The target is a response regulator from Roseobacteraceae, possibly a single domain of the protein.

Target sequence: MEAEKTTAARPSRPLVLVVDDEALLAMELEMVLDEAGFEVLGPAGSVSDALALIGGEHIDAAVLDVNLHDERSDDIADSLEACDVPFVFLTGHTREALPERHRHRPLIAKPFRESELLGHINSLVAQRSEQVS

Starting nanobody (VHH) binder, numbered sequentially along the chain: EVQLVESGGGLVQAGESLRLSCAASGSISDALFAGWYRQPPGKQREGVAAISRRGNPKYAESVKGRFAISKANAKNTVYLQMNSLRPEDTAVYYCKVSLDGRDYWGQGTQVTVSS

Predicted structure:
Amino acid sequence: MEAEKTTAARPSRPLVLVVDDEALLAMELEMVLDEAGFEVLGPAGSVSDALALIGGEHIDAAVLDVNLHDERSDDIADSLEACDVPFVFLTGHTREALPERHRHRPLIAKPFRESELLGHINSLVAQRSEQVS
Amino acid sequence: EVQLVESGGGLVQAGESLRLSCAASGSISDALFAGWYRQPPGKQREGVAAISRRGNPKYAESVKGRFAISKANAKNTVYLQMNSLRPEDTAVYYCKVSLDGRDYWGQGTQVTVSS
Repeated sequence: MEAEKTTAARPSRPLVLVVDDEALLAMELEMVLDEAGFEVLGPAGSVSDALALIGGEHIDAAVLDVNLHDERSDDIADSLEACDVPFVFLTGHTREALPERHRHRPLIAKPFRESELLGHINSLVAQRSEQVS
Repeated sequence: EVQLVESGGGLVQAGESLRLSCAASGSISDALFAGWYRQPPGKQREGVAAISRRGNPKYAESVKGRFAISKANAKNTVYLQMNSLRPEDTAVYYCKVSLDGRDYWGQGTQVTVSS
């Protein structure tokens, strides 16, 4: 006697978008997040790549490490906000360097500490789960 | 404070191998990661390979299958085995270790691959 087999969906790892035009730091972020149990989307090194990923996936949280040389870095943050994706900035600049409409967002100074990054990501993922429940 | 000293660079012909070593002056067992970066002539520094605290490696696409990173915590040393070298692998190679919000860099070692 064997009833129909119910296959539970395997636990999905929260999907975290990484946007970083510094290839060195992008690799570091990916390693930290992967080892902590997150799936990494990207890393995306350009505005156009990031926007394409945002439009194509359900994203649980994002890390935006965007240098201020990109003229359209605001577009990424605006797109994430429009999709209700919570995010944190990772930057070597002060909060005042951020676009005014996003200066309230969490910010991590470079170089990052593992515990600070993961603390923010865990909080963002929890916030996202409450939004969709 | 950790000091990093790279060695093992040199001039080789395409297709040959080199092994780079990065000796740390202190323990790297708790490092968030340790890795190898390179600066080709006239270009920006780029990541080559990194190894996590747990020993999980990641590689740049251009070197996958040819390079192997490893770490000997007991010797405070990070290695990069570079096989099937190509002229485009010519660069100054730097070791980097990240410990709890601090980055430590070596002085660099030159790798030159002639065709």

All structures and binding outcomes described here are computed, and none has been tested by experiment.

For the first variant, which combines F33G in CDR1 with R53L in CDR2, the model expects binding to fall steeply relative to the starting design. Binder F33 originally rests against target E28 and M31, while binder R53 forms a salt bridge with target E114. Glycine removes the aromatic surface and leucine removes the charge, and the variant cannot be placed on the target with confidence. Either loss could be responsible, and neither replacement is kept.

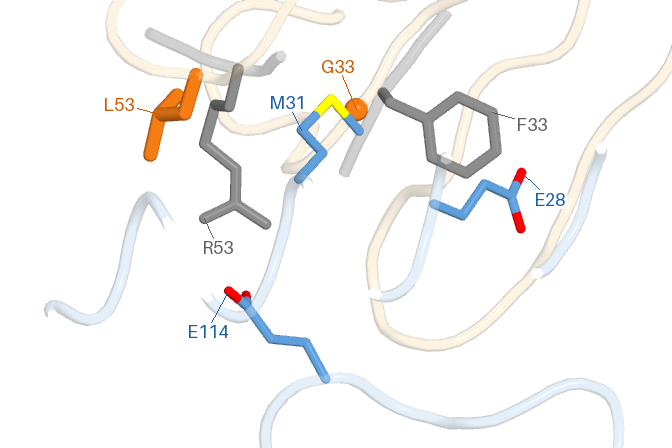
Binder replacements F33G and R53L with target E28, M31 and E114, showing old side chains in gray, new ones in orange and target residues in blue. In every panel, a dashed line is a polar contact in that particular model; only those that persist from model to model count as bonds in the text.

As for P57T in CDR2, the binder is predicted to bind about as well as before. The proline has no persistent contact with the target, and the threonine only grazes target M31. This position appears to lie at the margin of the interface, where exchanging a rigid ring for a small polar side chain matters little. The starting design remains the best so far.

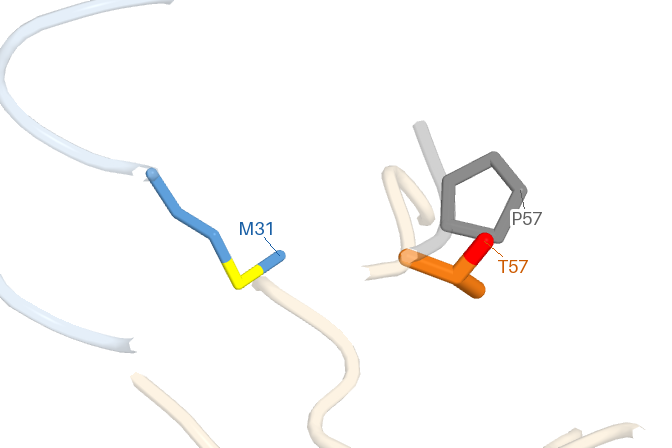
Binder replacement P57T with target M31.

For this binder, F33W together with G101V in CDR3 hinders predicted binding. Before the change, binder F33 meets target E28 and M31, and binder G101 lightly brushes the target loop formed by P111, F112 and R113. Afterward, no reliable binding mode emerges. Both replacements add bulk, so the larger ring may crowd the target helix, or valine may deny CDR3 the close approach that glycine permits. The variant does not separate these possibilities and is discarded.

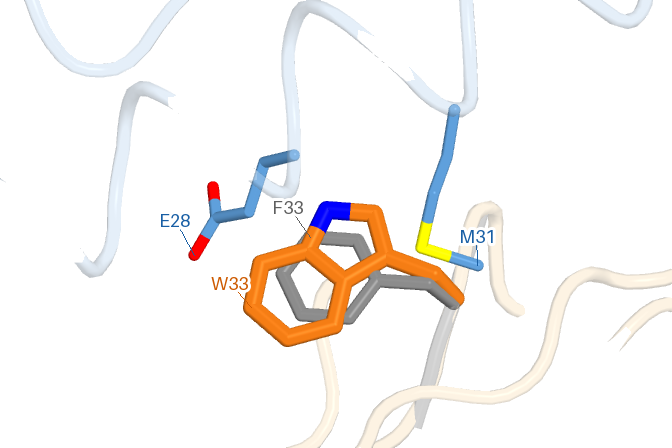
Binder replacement F33W, laid onto the earlier design's pose, with target E28 and M31.

Per the model, binding after S52F in CDR2 moves sharply downward from the best design so far. Binder S52 makes a hydrogen bond to target E35, and the phenylalanine variant has no dependable placement on the target. A plausible reading is that a small hydroxyl suits this spot beside a carboxylate, whereas a large ring gives up the bond and demands more room. Serine stays.

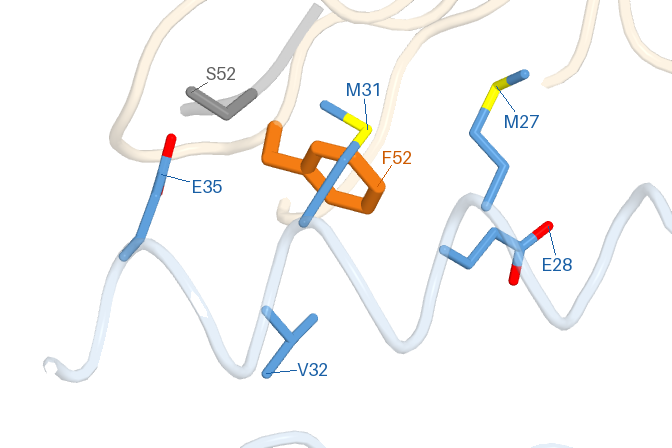
Binder replacement S52F, laid onto the earlier design's pose, with target M27, E28, M31, V32 and E35.

The computed affinity of the D103L variant comes out behind that of the best design so far. Binder D103, in CDR3, lies close to the like charge of target E28, so a neutral side chain might seem to offer relief. With leucine, however, the binding geometry becomes uncertain. The contacts do not explain this result, although the aspartate may help to shape its own loop. It is retained.

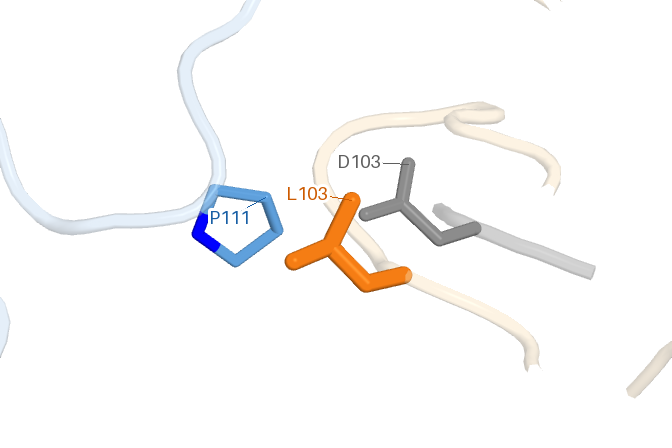
Binder replacement D103L with target P111.

For L99E in CDR3, the model expects binding to rise. Neither the leucine nor the glutamate touches the target consistently, and the new contacts appear elsewhere. Binder F33 now reaches target V32, binder K96 lies against target E28, and binder D100 lies against target R113. The effect therefore seems indirect, perhaps because a charged residue at position 99 favors a loop conformation that seats its neighbors better. L99E is carried forward, and this variant becomes the best design so far.

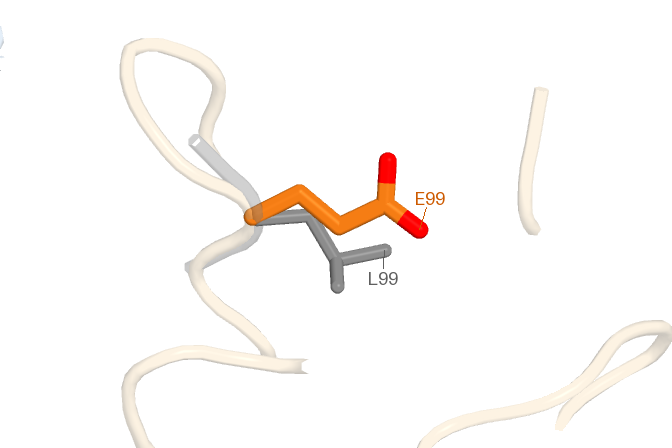
Binder replacement L99E, with no target residue close enough to be drawn.

As for D100A in CDR3, the binder ends up with weaker predicted binding. Binder D100 leans against target R113, hydrogen-bonds to it through its own backbone, and also bonds to the backbone of target E114. Alanine keeps no lasting contact. The backbone-to-backbone hydrogen bond between binder G101 and target F112 disappears too, as does the packing of binder K96 against target E28. The aspartate thus appears to fasten CDR3 to this stretch of the target in a way that a methyl group cannot, and it is kept.

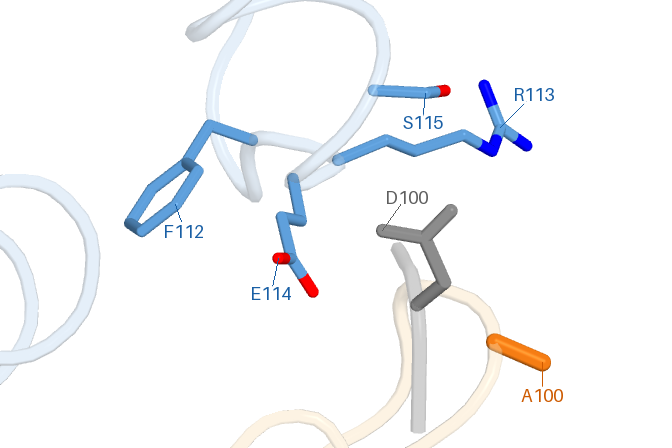
Binder replacement D100A with target F112, R113, E114 and S115.

For this binder, F33P combined with R102Y in CDR3 is predicted to hinder binding severely. In the best design so far, binder F33 sits against target E28 and V32, whereas binder R102 only skims target P111. The model finds no convincing arrangement for the new complex. Proline removes the aromatic ring and constrains the CDR1 backbone, which makes it a reasonable suspect. Yet position 33 is again changed alongside another residue, so its share of the loss is unknown. Both replacements are dropped.

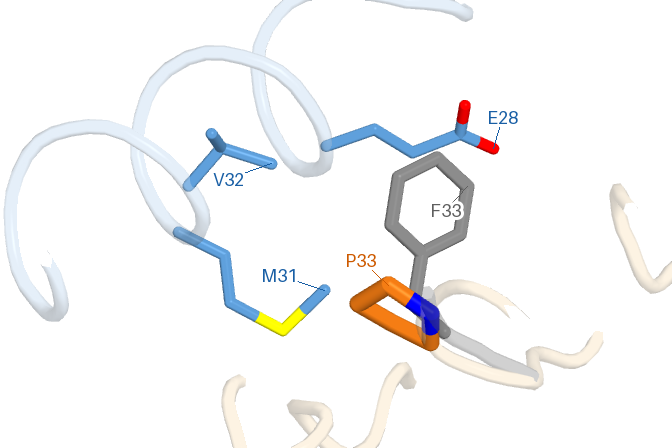
Binder replacement F33P, laid onto the earlier design's pose, with target E28, M31 and V32.

Per the model, binding after Y59I in CDR2 moves neither up nor down to any clear degree. The tyrosine has only a glancing contact with target M27, and the isoleucine has no regular partner on the target. Binder K96 also stops packing against target E28, with no evident cost. Like position 57, this position seems peripheral, and the design carrying L99E alone remains the best so far.

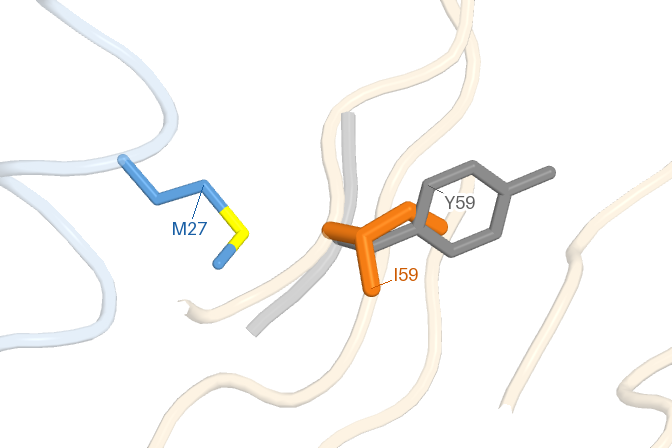
Binder replacement Y59I with target M27.

The predicted affinity of the K58V variant falls short of the best design so far. Binder K58, in CDR2, lies along target M27, E30 and M31 on the helix, and with valine the complex is no longer modelled with confidence. Lysine offers a long aliphatic stem for the methionines and a positive tip for the glutamate, with which it forms a salt bridge in the starting design. A short, branched side chain probably supplies neither the reach nor the charge, and lysine is retained.

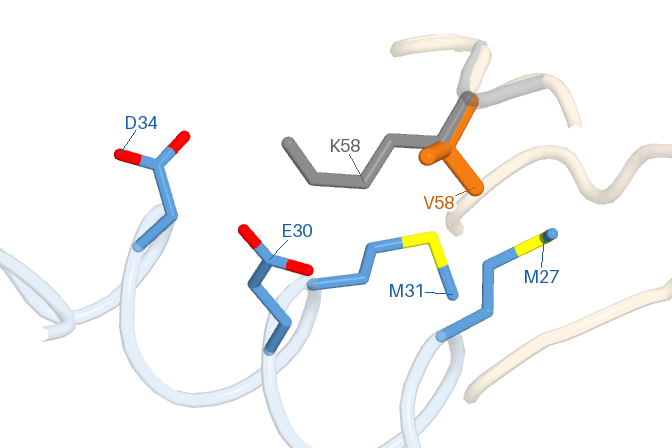
Binder replacement K58V, laid onto the earlier design's pose, with target M27, E30, M31 and D34.

For L32T in CDR1 together with S52Y, the model expects binding to fall by a wide margin. Binder L32 previously contacts target V32 and E114, while binder S52 nestles against target M31 and hydrogen-bonds to target E35. The variant has no well-defined position on the target. The result resembles that of S52F, suggesting again that a large ring is poorly accommodated at position 52, but the smaller, more polar threonine may also contribute. Neither replacement is adopted.

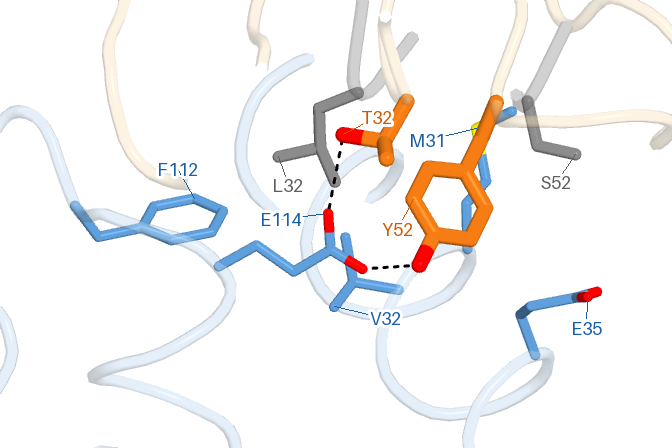
Binder replacements S52Y and L32T with target M31, V32, E35, F112 and E114.

As for N56R in CDR2 paired with the reversion E99L, the binder is computed to bind worse. Position 56 trades its hydrogen bond to target E35 for a salt bridge with target D34, and position 99 stays clear of the target. Binder K96 no longer lies against target E28, and binder D100 loses both its packing against target R113 and its bond to the backbone of target E114. These losses largely mirror the gains seen with L99E, so the reversion may account for some of the decline. The arginine cannot be judged separately, but its salt bridge does not rescue the pair. N56 and E99 both stay.

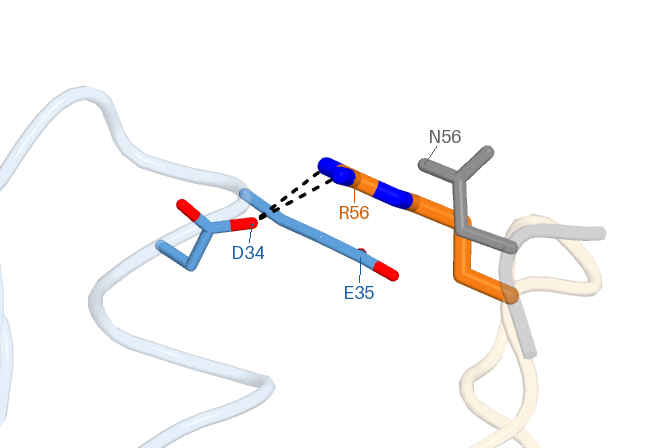
Binder replacement N56R with target D34 and E35.

For this binder, A31S in CDR1 together with R54K in CDR2 helps predicted binding. Binder position 31 has no steady contact as either alanine or serine. At position 54, lysine keeps the arginine's contact with target E35 and adds a hydrogen bond to that residue's backbone, preserving a positive charge beside an acidic helix. The rest of the interface also shifts. Binder F33 and K96 gain contact with target L24, and binder S98 hydrogen-bonds to target E28. Meanwhile, binder F33 leaves target V32, and target E28 loses its hydrogen bond from binder Y37 and its packing with binder K96. The lysine offers the more direct explanation, but neither replacement is tested alone. Both join L99E in the new best design so far.

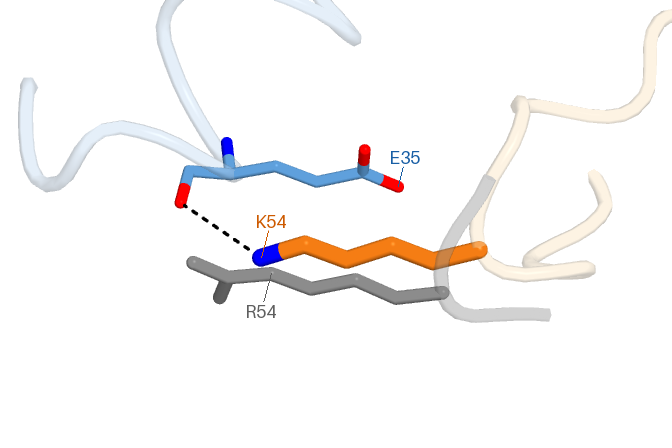
Binder replacement R54K with target E35.

Per the model, binding after L32F moves upward from the best design so far. By this stage binder L32 makes only faint contact with target E114, and the phenylalanine has no persistent contact at all. The contacts therefore do not account for the gain. The larger ring might support the conformation of CDR1 next to F33, but this is conjecture. L32F is carried forward.

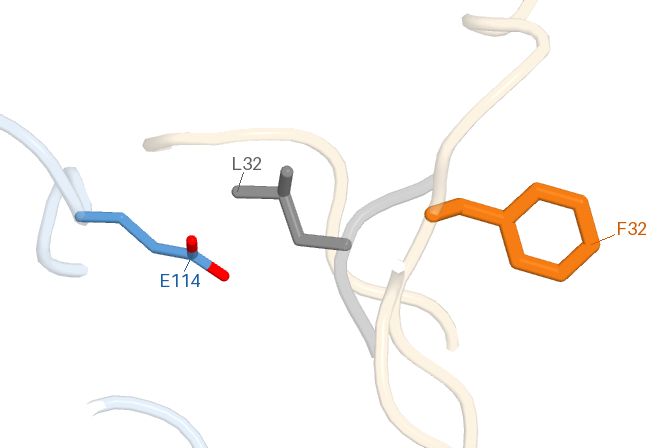
Binder replacement L32F with target E114.

The modelled affinity of the S52Y variant, now with no accompanying replacement, comes out behind the best design so far. In this background the tyrosine does find a place, touching target M31, V32, E35 and E114 and hydrogen-bonding to E114, while binder F33 gains contact with target M31. However, the hydrogen bonds to target E35 from binder S52 and N56 are both lost. The broader contact apparently fails to make up for disturbing this polar cluster, an interpretation consistent with the earlier aromatic replacements at position 52. Serine is retained.

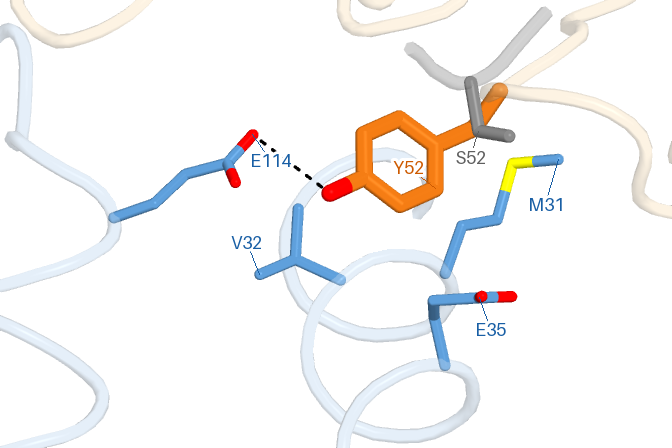
Binder replacement S52Y with target M31, V32, E35 and E114.

The best design overall carries A31S, L32F, R54K and L99E. It is predicted to bind far better than the starting design, and its interface is modelled with confidence.

Final sequence: EVQLVESGGGLVQAGESLRLSCAASGSISDSFFAGWYRQPPGKQREGVAAISRKGNPKYAESVKGRFAISKANAKNTVYLQMNSLRPEDTAVYYCKVSEDGRDYWGQGTQVTVSS

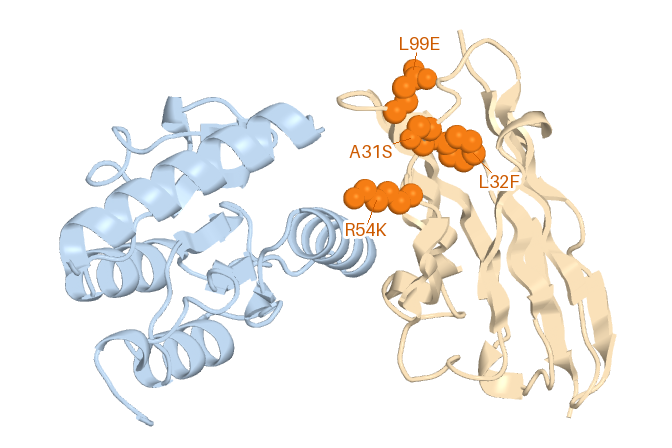
The whole final complex, with the target in pale blue, the binder in pale orange and the side chains that differ from the start as orange spheres.

The predictions favor a binder that covers the exposed hydrophobic side chains of the target's helical face while pairing with the glutamates among them. Binder F33 and framework Y37 supply aromatic surface against target L24, with F33 also meeting target E28. Long, positive side chains complement the acids: binder K96 pairs with target E28, R53 with target E114, and K58 with target E30 while also spanning target M27 and M31. Around target E35, the favored arrangement is small hydrogen-bonding residues at binder positions 52 and 56, with lysine at 54. At the target loop, binder D100 forms a salt bridge with R113 and bonds to the backbone of E114, binder G101 bonds backbone to backbone with target F112, and binder D103 rests against target P111. Glutamate at binder position 99 and phenylalanine at 32 are also favored, despite lacking steady contact with the target.

The predictions argue against aromatic bulk at binder position 52, valine at 58, alanine at 100 and leucine at 103. Every variant that changes F33 also fares worse, though always in company with another replacement. Positions 57 and 59 tolerate the replacements tried but gain nothing from them. Across these variants, the model favors preserving the existing hydrogen bonds and charge pairs over adding contact at their expense.